The target was the bacterial cell division protein ZapA, from Pseudomonadota: MPLVNVMVNGRAYTIACDEGEEEHLKGLAAQVDLKAREVLSSVGQVGDARMMLMAALLMADEHQEMSGKIAAGSVSEGEKKSLHLRAEEAESTAADALESAAKRLEDIAARLAHA

The starting binder was an antibody Fv: VH: DVQLQESGPSLVKPSQTLSLTCSVTGDSITNNQWSWIRKFPGNRLEYMGYVYNEENTYYNPSLKSRISITRDTSKNQYYLDLNSVTTEDTATYYCANYPLDYWGQGTLVTVSA VL: DIVLTQSPATLSVTPGNSVSLSCRASQSILDYLHWYQQKSHESPRLLIKYASTLESGIPSRFSGSGSGTDFTLSINSVETEDFGMYFCQQPWDMPFTFGGGTKLEIK

In silico complex, binder last:
């Protein structure tokens, strides 16, 4: 099981992933890091936990807005399909990242219990 | 504005440990991650690593576990220890914040017998 | 490690003329590329972050462009204070790496 380093707000996090997912996870981390960059530009330095929460809230808000546009019929049928595909890709990306992080934390906890 | 200042010996003998201190003013060391970078003769820059806290550090694999970066929040300082130095470790050593926009003035460390 | 290749190694220019400096990455790093200036006996000074964002306090004659693997720093109407070394640096993956530098000197 390969390990990959991802970067958010200048810190490296080592997470386990399936073979072939390394570049995908780096791309997801870059999307999270882009929101962190927006938080810093908007409100300046905040604590790490608050910065990560604000970045996650921005991503959630963007996802909700895209889903709302599809439901409200505010775009053409072609634009609806395009937005839906992007929203599904973002959801799948976020879900995969969260599952990988959770699995890695469980693996670390198991290793520490047996060390 | 954040200010960083390196301090430590300018001459170290081979096989000894190179120890440097970075003093940070204008911000709390707990609010960022803090890096060491060195510049060799010939203008090659090498990122050595960072400390964020005691459980989140990074060290460049090129240094083969010779490196330790630690901090003391009560003094608002962080430190570089580089073990078993050779003449190849002669360089100007810089401390810097993330995203490497504030740097110290640099300190030349020469490793020679 | 991600290798950053800067060209040219030395660039001679008459003040008032414009120049472009190149940095190429060994793999895609999106826009994760910073530019630094370093004059003799000084520490590096950040000029451009994330390929194209001008750092606060840097003159507008500096600009950056590019993404992926090919990046450019442009200096319009070079001034005498601009002579020195220029480095690119990637914060995409650890270890962070620097280019070999371009020396900008008076013609």
């Amino acid at each position: 099981m390969p390990l990959v380093n991802v970067m958010v707000n200048g810190r490296a996090y080592t997470i386990a992933c399936d073979e072939g997912e390394e570049e995908h996870l780096k791309g997801l981390a870059a999307q999270v890091d882009l929101k962190a960059r927006e938080v810093l530009s908007s409100v300046g330095q905040v604590g790490d936990a608050r910065m990560m929460l604000m970045a996650a809230l921005l991503m959630a808000d963007e996802h909700q807005e895209m889903s709302g546009k599809i439901a409200a019929g505010s775009v053409s049928e072609g634009e609806k399909k395009s937005l839906h595909l992007r929203a599904e890709e973002a959801e799948s990306t976020a879900a995969d990242a969260l599952e990988s992080a959770a699995k890695r934390l469980e693996d670390i906890a198991a290793r520490l219990a047996h060390a | 504005d954040v200010q960083l200042q390196e301090s430590g010996p300018s001459l170290v003998k081979p096989s000894q440990t190179l120890s440097l201190t970075c003093s940070v003013t204008g911000d709390s060391i707990t609010n960022n991650q803090w890096s060491w970078i060195r510049k060799f003769p010939g203008n090659r820059l090498e990122y050595m690593g960072y400390v964020y806290n005691e459980e989140n550090t990074y060290y460049n694999p090129s240094l083969k576990s010779r490196i330790s970066i630690t901090r003391d929040t009560s003094k608002n300082q962080y430190y570089l220890d580089l073990n078993s130095v050779t003449t190849e470790d002669t360089a100007t050593y810089y401390c810097a914040n993330y995203p490497l926009d504030y740097w110290g003035q640099g300190t030349l460390v020469t490793v020679s017998a | 490690d991600i290798v950053l290749t800067q060209s040219p190694a030395t660039l001679s220019v008459t003040p008032g003329n414009s120049v472009s400096l190149s940095c190429r990455a060994s793999q895609s790093i999106l826009d994760y590329l910073h530019w630094y200036q370093q004059k003799s006996h000084e520490s590096p000074r950040l000029l451009i972050k994330y390929a194209s964002t001008l750092e606060s306090g840097i003159p507008s004659r500096f600009s950056g462009s590019g993404s992926g693997t090919d990046f450019t720093l442009s200096i319009n109407s070079v001034e005498t204070e601009d002579f020195g070394m220029y480095f690119c640096q990637q914060p995409w993956d650890m270890p962070f790496t620097f280019g070999g530098g371009t020396k900008l000197e008076i013609k």

The site had two parts. The heavy-chain loops met ZapA's strand residues Met7, Arg11 and Ala12 and the loop at Gly10. The light-chain loops also reached Met7 and covered a helical face bearing Lys26, Ala30, Asp33 and Arg37. Numbering is sequential along each chain, and residues without a heavy-chain or light-chain label belong to ZapA. All structures and effects on binding were computed, and none was tested by experiment.

## Trial 1: Heavy-chain 56, light-chain 50

What valine in place of heavy-chain Asn56 and aspartate in place of light-chain Tyr50 did was sharply reduce predicted binding. The asparagine had only grazed residues 11 to 13, whereas the tyrosine had rested against Arg37. The variant could not be placed reliably. Losing the ring may have mattered, but neither substitution was tested alone.

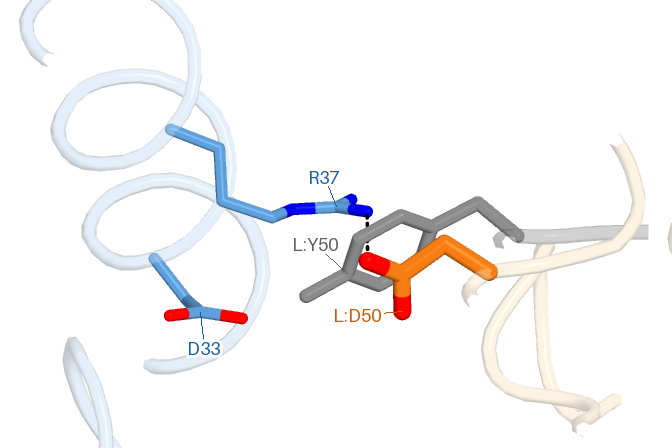
Aspartate in place of light-chain Tyr50 near Asp33 and Arg37, with the old side chain gray, the new one orange and the target's residues blue. Dashes in these pictures mark polar contacts in a single prediction; some don't hold up in repeat predictions, and the text doesn't count them.

## Trial 2: Heavy-chain 33, light-chain 31

With glutamate in place of both heavy-chain Gln33 and light-chain Asp31, the binder was predicted to fall far short of the working design, still the starting Fv. The glutamine had hydrogen-bonded to the Gly10 backbone, and the aspartate had formed a salt bridge with Arg37. No dependable pose emerged. Glutamate lacks glutamine's hydrogen-bond donor and is longer than aspartate, so either contact could have suffered.

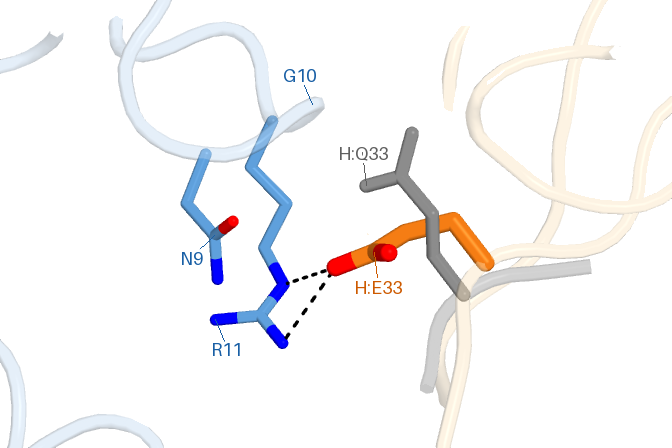
Glutamate in place of heavy-chain Gln33, beside Asn9, Gly10 and Arg11.

## Trial 3: Light-chain 50 and 94

The variant with lysine in place of light-chain Tyr50 and leucine in place of light-chain Met94 showed much poorer predicted binding. The original residues had lain against Arg37 and Met7, respectively, and the new pose was uncertain. Lysine might have repelled the arginine, or branched leucine might have fitted less well than flexible methionine.

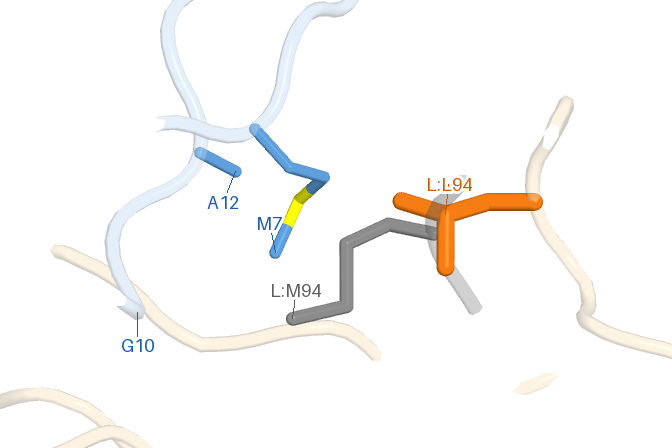
Leucine in place of light-chain Met94, with Met7, Gly10 and Ala12.

## Trial 4: Heavy-chain 52 and 56

After isoleucine in place of heavy-chain Tyr52 and tryptophan in place of heavy-chain Asn56, predicted affinity was far lower. The tyrosine had touched Arg11 and Asp48. The pair removed that ring and added bulk at a marginal contact, but without a trustworthy pose their effects could not be separated.

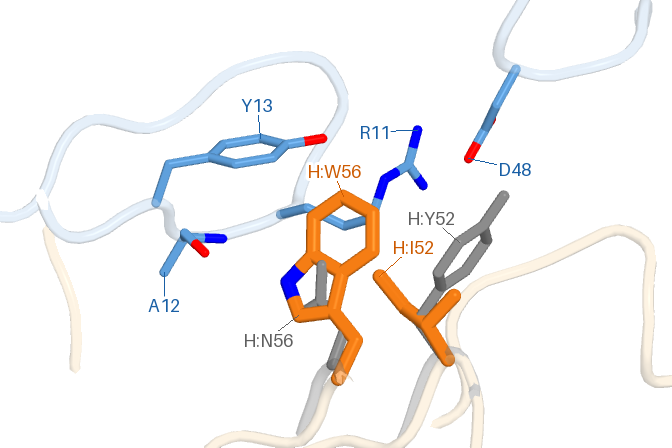
Isoleucine and tryptophan in place of heavy-chain Tyr52 and Asn56, overlaid on the earlier pose near Arg11, Ala12, Tyr13 and Asp48.

## Trial 5: Heavy-chain 50

What aspartate in place of heavy-chain Tyr50 did was weaken predicted binding. The tyrosine had leaned on Arg11 and hydrogen-bonded to the Ala12 backbone. The variant's placement was unclear, but aspartate was probably too short for either role, despite a charge complementary to arginine.

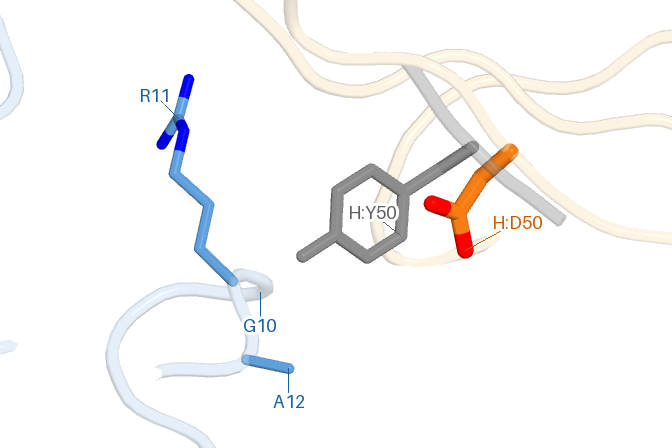
Aspartate in place of heavy-chain Tyr50, with Gly10, Arg11 and Ala12.

## Trial 6: Heavy-chain 31, light-chain 32

As long as it carried phenylalanine in place of heavy-chain Asn31 and isoleucine in place of light-chain Tyr32, the binder was expected to underperform the working design. The asparagine had only brushed Gln45, while the tyrosine had hydrogen-bonded to Asp33. Isoleucine cannot make that bond, a plausible cost, although no reliable structure confirmed it.

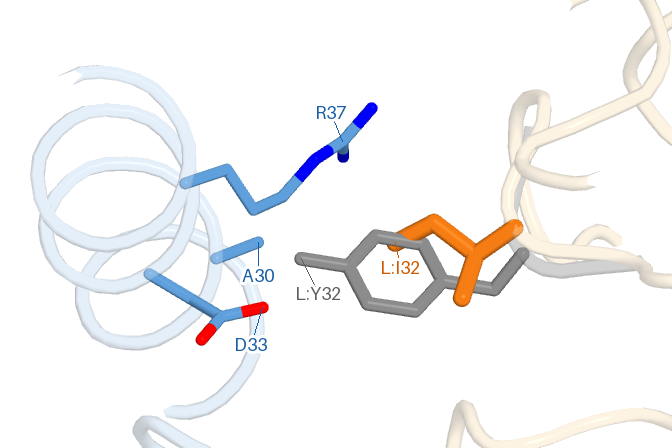
Isoleucine in place of light-chain Tyr32, overlaid on the earlier pose near Ala30, Asp33 and Arg37.

## Trial 7: Heavy-chain 98, light-chain 31

The variant with arginine in place of heavy-chain Tyr98 and glycine in place of light-chain Asp31 showed far weaker predicted binding. The tyrosine had covered Asn9 and Gly10 and bonded to the latter's backbone, while the aspartate had paired with Arg37. Disturbing both parts of the site at once may explain why no convincing pose remained.

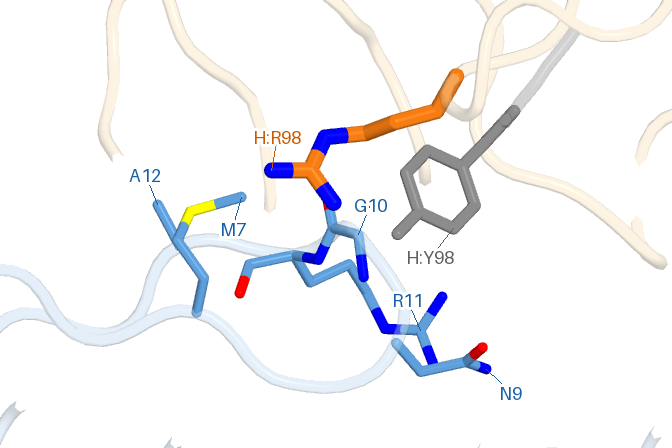
Arginine in place of heavy-chain Tyr98, overlaid on the earlier pose beside Met7 and Asn9 through Ala12.

## Trial 8: Heavy-chain 52

After phenylalanine in place of heavy-chain Tyr52, predicted affinity was lower. The ring still lay against Arg11, but the contact with Asp48 disappeared. Since only a hydroxyl had been removed, that group probably supplied the reach toward the aspartate.

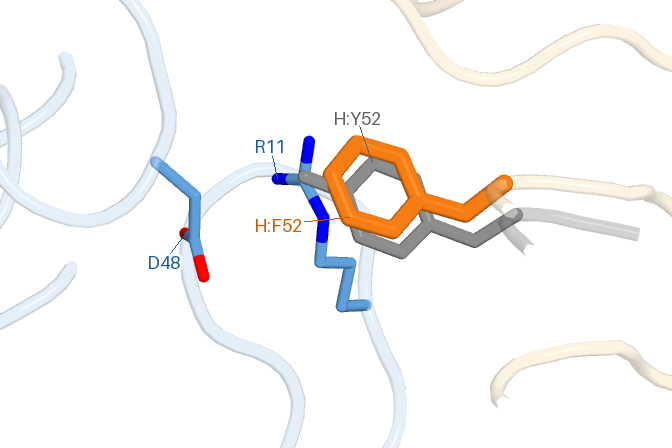
Phenylalanine in place of heavy-chain Tyr52, with Arg11 and Asp48.

## Trial 9: Light-chain 31

What arginine in place of light-chain Asp31 did was greatly reduce predicted binding. The salt-bridge partner of Arg37 became a longer residue sharing its positive charge, and the complex could no longer be modeled with confidence. Lost attraction and added repulsion were the likely causes.

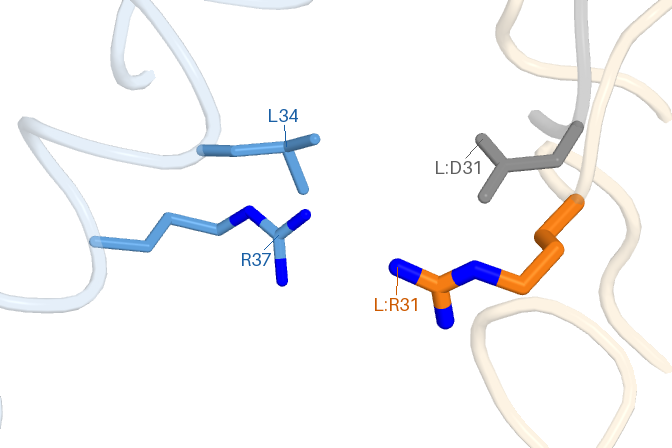
Arginine in place of light-chain Asp31, near Leu34 and Arg37.

## Trial 10: Heavy-chain 50, light-chain 96

With phenylalanine in place of heavy-chain Tyr50 and glutamine in place of light-chain Phe96, the binder was predicted to trail the working design by a wide margin. One substitution removed the hydroxyl that bonded to the Ala12 backbone, and the other replaced a ring lying on Met7 with a polar amide. The pose was unresolved, and either loss could have contributed.

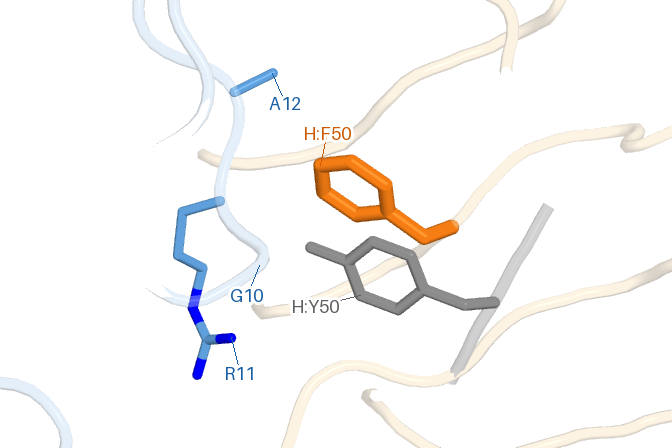
Phenylalanine in place of heavy-chain Tyr50, with Gly10, Arg11 and Ala12.

## Trial 11: Light-chain 32 and 96

The variant with isoleucine in place of light-chain Tyr32 and aspartate in place of light-chain Phe96 showed much poorer predicted binding. It gave up the hydroxyl that bonded to Asp33 and put a charge where a ring had met Met7. No firm pose was found, but the setback exceeded that of trial 6, consistent with methionine favoring a nonpolar neighbor.

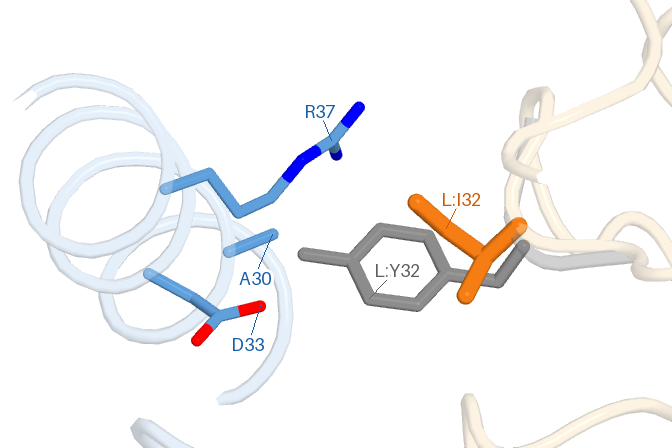
Isoleucine in place of light-chain Tyr32, superimposed on the earlier pose with Ala30, Asp33 and Arg37.

## Trial 12: Heavy-chain 53, light-chain 91

After aspartate in place of heavy-chain Asn53 and threonine in place of light-chain Pro91, predicted affinity was higher. Neither original residue had made a persistent contact. The aspartate now formed a salt bridge with Arg111, while the threonine stayed out of steady contact. Heavy-chain Asn31 also reached Gly47, and light-chain Phe96 reached Gly10. The salt bridge may have helped, but so might a loop freed from proline's constraint. Both substitutions entered the working design.

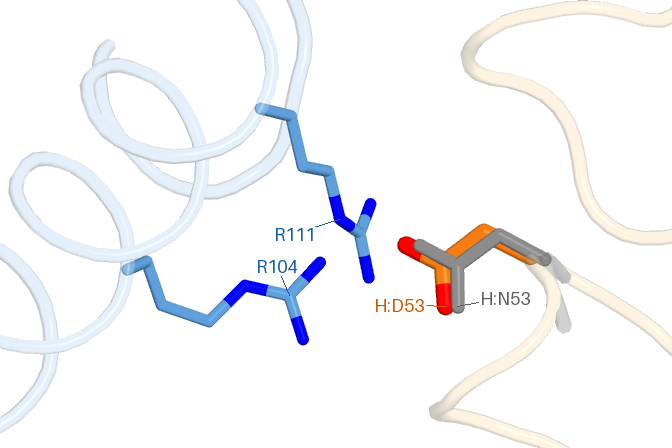
Aspartate in place of heavy-chain Asn53 near Arg104 and Arg111, with the old binder laid onto the new pose.

## Trial 13: Heavy-chain 32 and 98

What aspartate in place of heavy-chain Asn32 and isoleucine in place of heavy-chain Tyr98 did was boost predicted binding. The pose shifted. Heavy-chain position 98 left Asn9 and Gly10 for Met7, a natural partner for isoleucine, and heavy-chain position 32 went from skimming Gln45 to skimming Arg11.

Heavy-chain Gln33 traded its hydrogen bonds to Gly10 and Arg11 for packing and a backbone bond at Ala12. Heavy-chain Asn31 left Gly47 and made a backbone hydrogen bond with Arg11. The gain may have come from this new seating along the strand, and both substitutions were kept.

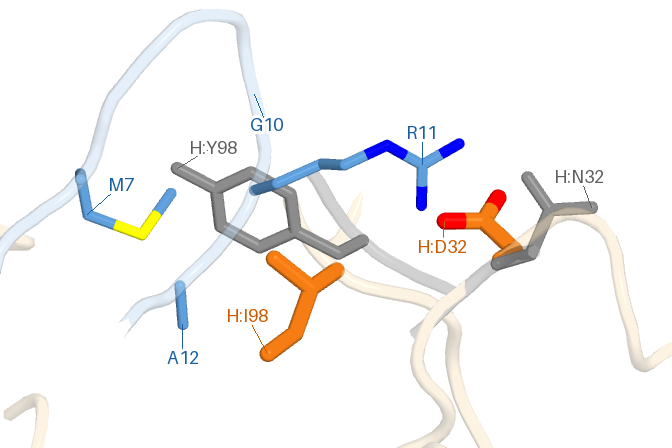
Aspartate and isoleucine in place of heavy-chain Asn32 and Tyr98, with the old binder laid onto the new pose near Met7, Gly10, Arg11 and Ala12.

## Trial 14: Heavy-chain 99

With asparagine in place of heavy-chain Pro99, the binder was predicted to outbind the working design. Proline, which has no hydrogen-bond donor, had made only glancing contact with Met7 and Gly10. Asparagine settled against Gly10 and bonded to its backbone, and heavy-chain Ile98 gained contact with Ala12. Satisfying the exposed glycine backbone probably helped, and the substitution was carried forward.

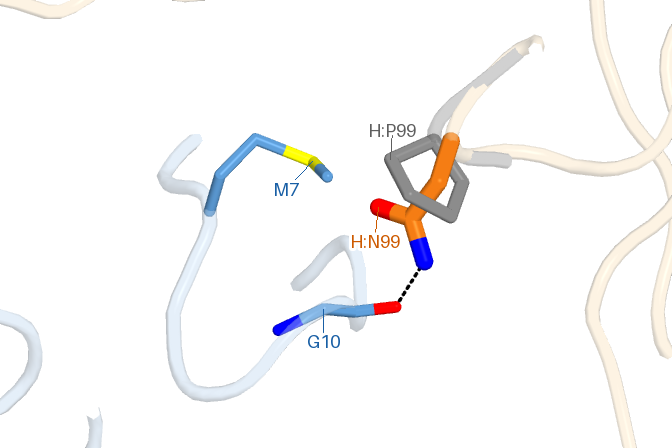
Asparagine in place of heavy-chain Pro99, with Met7 and Gly10.

## Trial 15: Light-chain 32 and 96

The variant with phenylalanine in place of light-chain Tyr32 and tryptophan in place of light-chain Phe96 showed far poorer predicted binding. The tyrosine had by now been hydrogen-bonding to both Asp33 and Arg37; phenylalanine kept only the packing against Ala30. Tryptophan still touched Met7, but heavy-chain Ile98 no longer did, and light-chain Trp92 lost its backbone bond with Lys26. A new bond from heavy-chain Tyr50 to Asn5 evidently did not offset the missing hydroxyl, the possible crowding, or both.

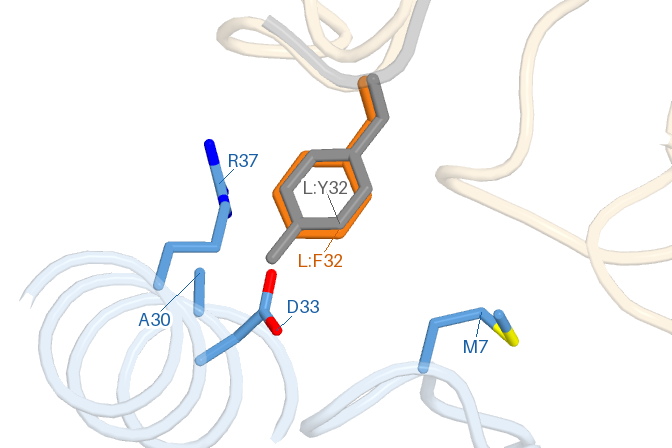
Phenylalanine in place of light-chain Tyr32, with Met7, Ala30, Asp33 and Arg37.

## Trial 16: Heavy-chain 33

After tyrosine in place of heavy-chain Gln33, predicted affinity was much lower. Glutamine had fitted against Arg11 and Ala12 while bonding to the Ala12 backbone. The variant had no well-defined pose, perhaps because a rigid ring could not occupy the space of a slender amide.

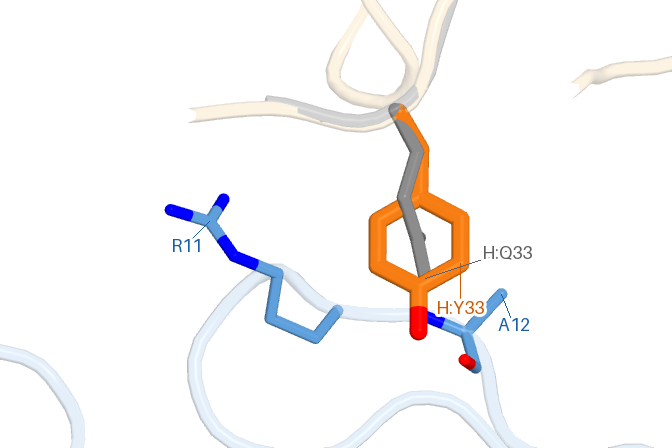
Tyrosine in place of heavy-chain Gln33, overlaid on the earlier pose beside Arg11 and Ala12.

## Trial 17: Heavy-chain 31, light-chain 50

What aspartate in place of heavy-chain Asn31 and phenylalanine in place of light-chain Tyr50 did was leave predicted binding about where it was. The backbone bond with Arg11 persisted, as did the ring's contact with Arg37. Apparently neither depended on the groups that changed. The pair was not adopted.

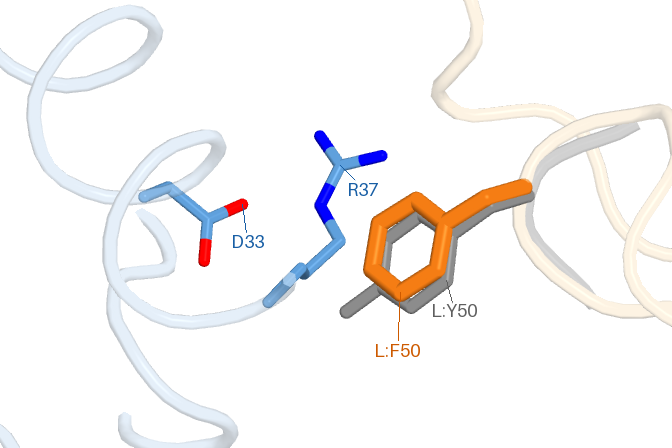
Phenylalanine in place of light-chain Tyr50, with Asp33 and Arg37.

## Trial 18: Heavy-chain 98, light-chain 96

As long as it included valine in place of heavy-chain Ile98 and serine in place of light-chain Phe96, the binder was expected to underperform the working design. Valine kept Met7 but lost Ala12, and serine made no lasting contact. Heavy-chain Tyr58 gained Asn5, while light-chain Tyr32 lost its bond to Arg37. Shrinking both side chains probably left the surface around Met7 poorly covered.

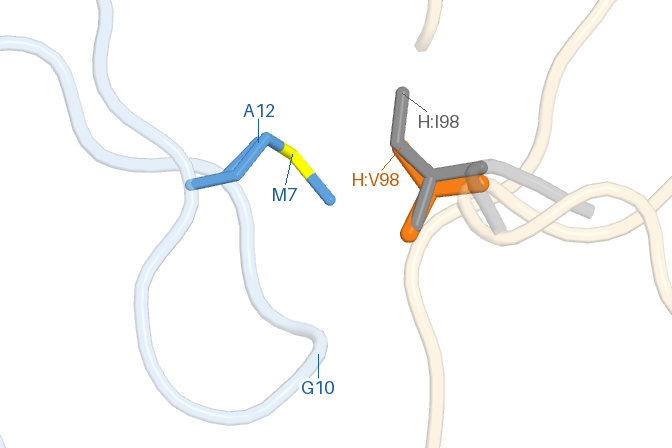
Valine in place of heavy-chain Ile98, with Met7, Gly10 and Ala12.

## What ZapA favored

The best design came from trial 14 and was predicted to bind far better than the starting Fv. It had acquired heavy-chain Asp32, Asp53, Ile98 and Asn99, together with light-chain Thr91: VH: DVQLQESGPSLVKPSQTLSLTCSVTGDSITNDQWSWIRKFPGNRLEYMGYVYDEENTYYNPSLKSRISITRDTSKNQYYLDLNSVTTEDTATYYCANINLDYWGQGTLVTVSA VL: DIVLTQSPATLSVTPGNSVSLSCRASQSILDYLHWYQQKSHESPRLLIKYASTLESGIPSRFSGSGSGTDFTLSINSVETEDFGMYFCQQTWDMPFTFGGGTKLEIK

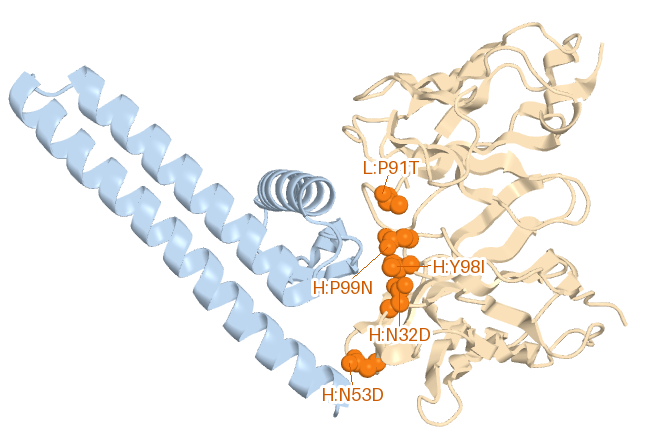
The whole final complex, with ZapA pale blue, the binder pale orange and the side chains that differ from the start as orange spheres.

In its model, heavy-chain Asp32 formed a salt bridge with Arg11, whereas the one between heavy-chain Asp53 and Arg111 was no longer evident.

Along the strands, the predictions favored substantial nonpolar side chains around Met7, supplied by heavy-chain Ile98 and light-chain Phe96, with light-chain Met94 against Asn5 and heavy-chain Tyr50 against Ala12. They also favored amides that could reach the target's backbone: heavy-chain Asn99 at Gly10 and heavy-chain Gln33 at Ala12.

On the helix, the favored arrangement paired light-chain Asp31 with Arg37 and light-chain Asp93 with Lys26. Light-chain Trp92 covered Lys26 and Ala30, and light-chain Tyr32 bonded to Asp33 and Arg37. At light-chain position 50, an aromatic ring appeared sufficient.

Single substitutions argued against arginine at light-chain position 31, a bulky ring at heavy-chain position 33, a short acid at heavy-chain position 50 and, in the starting pose, removal of the heavy-chain Tyr52 hydroxyl. With less certainty, paired substitutions argued against losing the light-chain Tyr32 hydroxyl or placing small or polar residues beside Met7.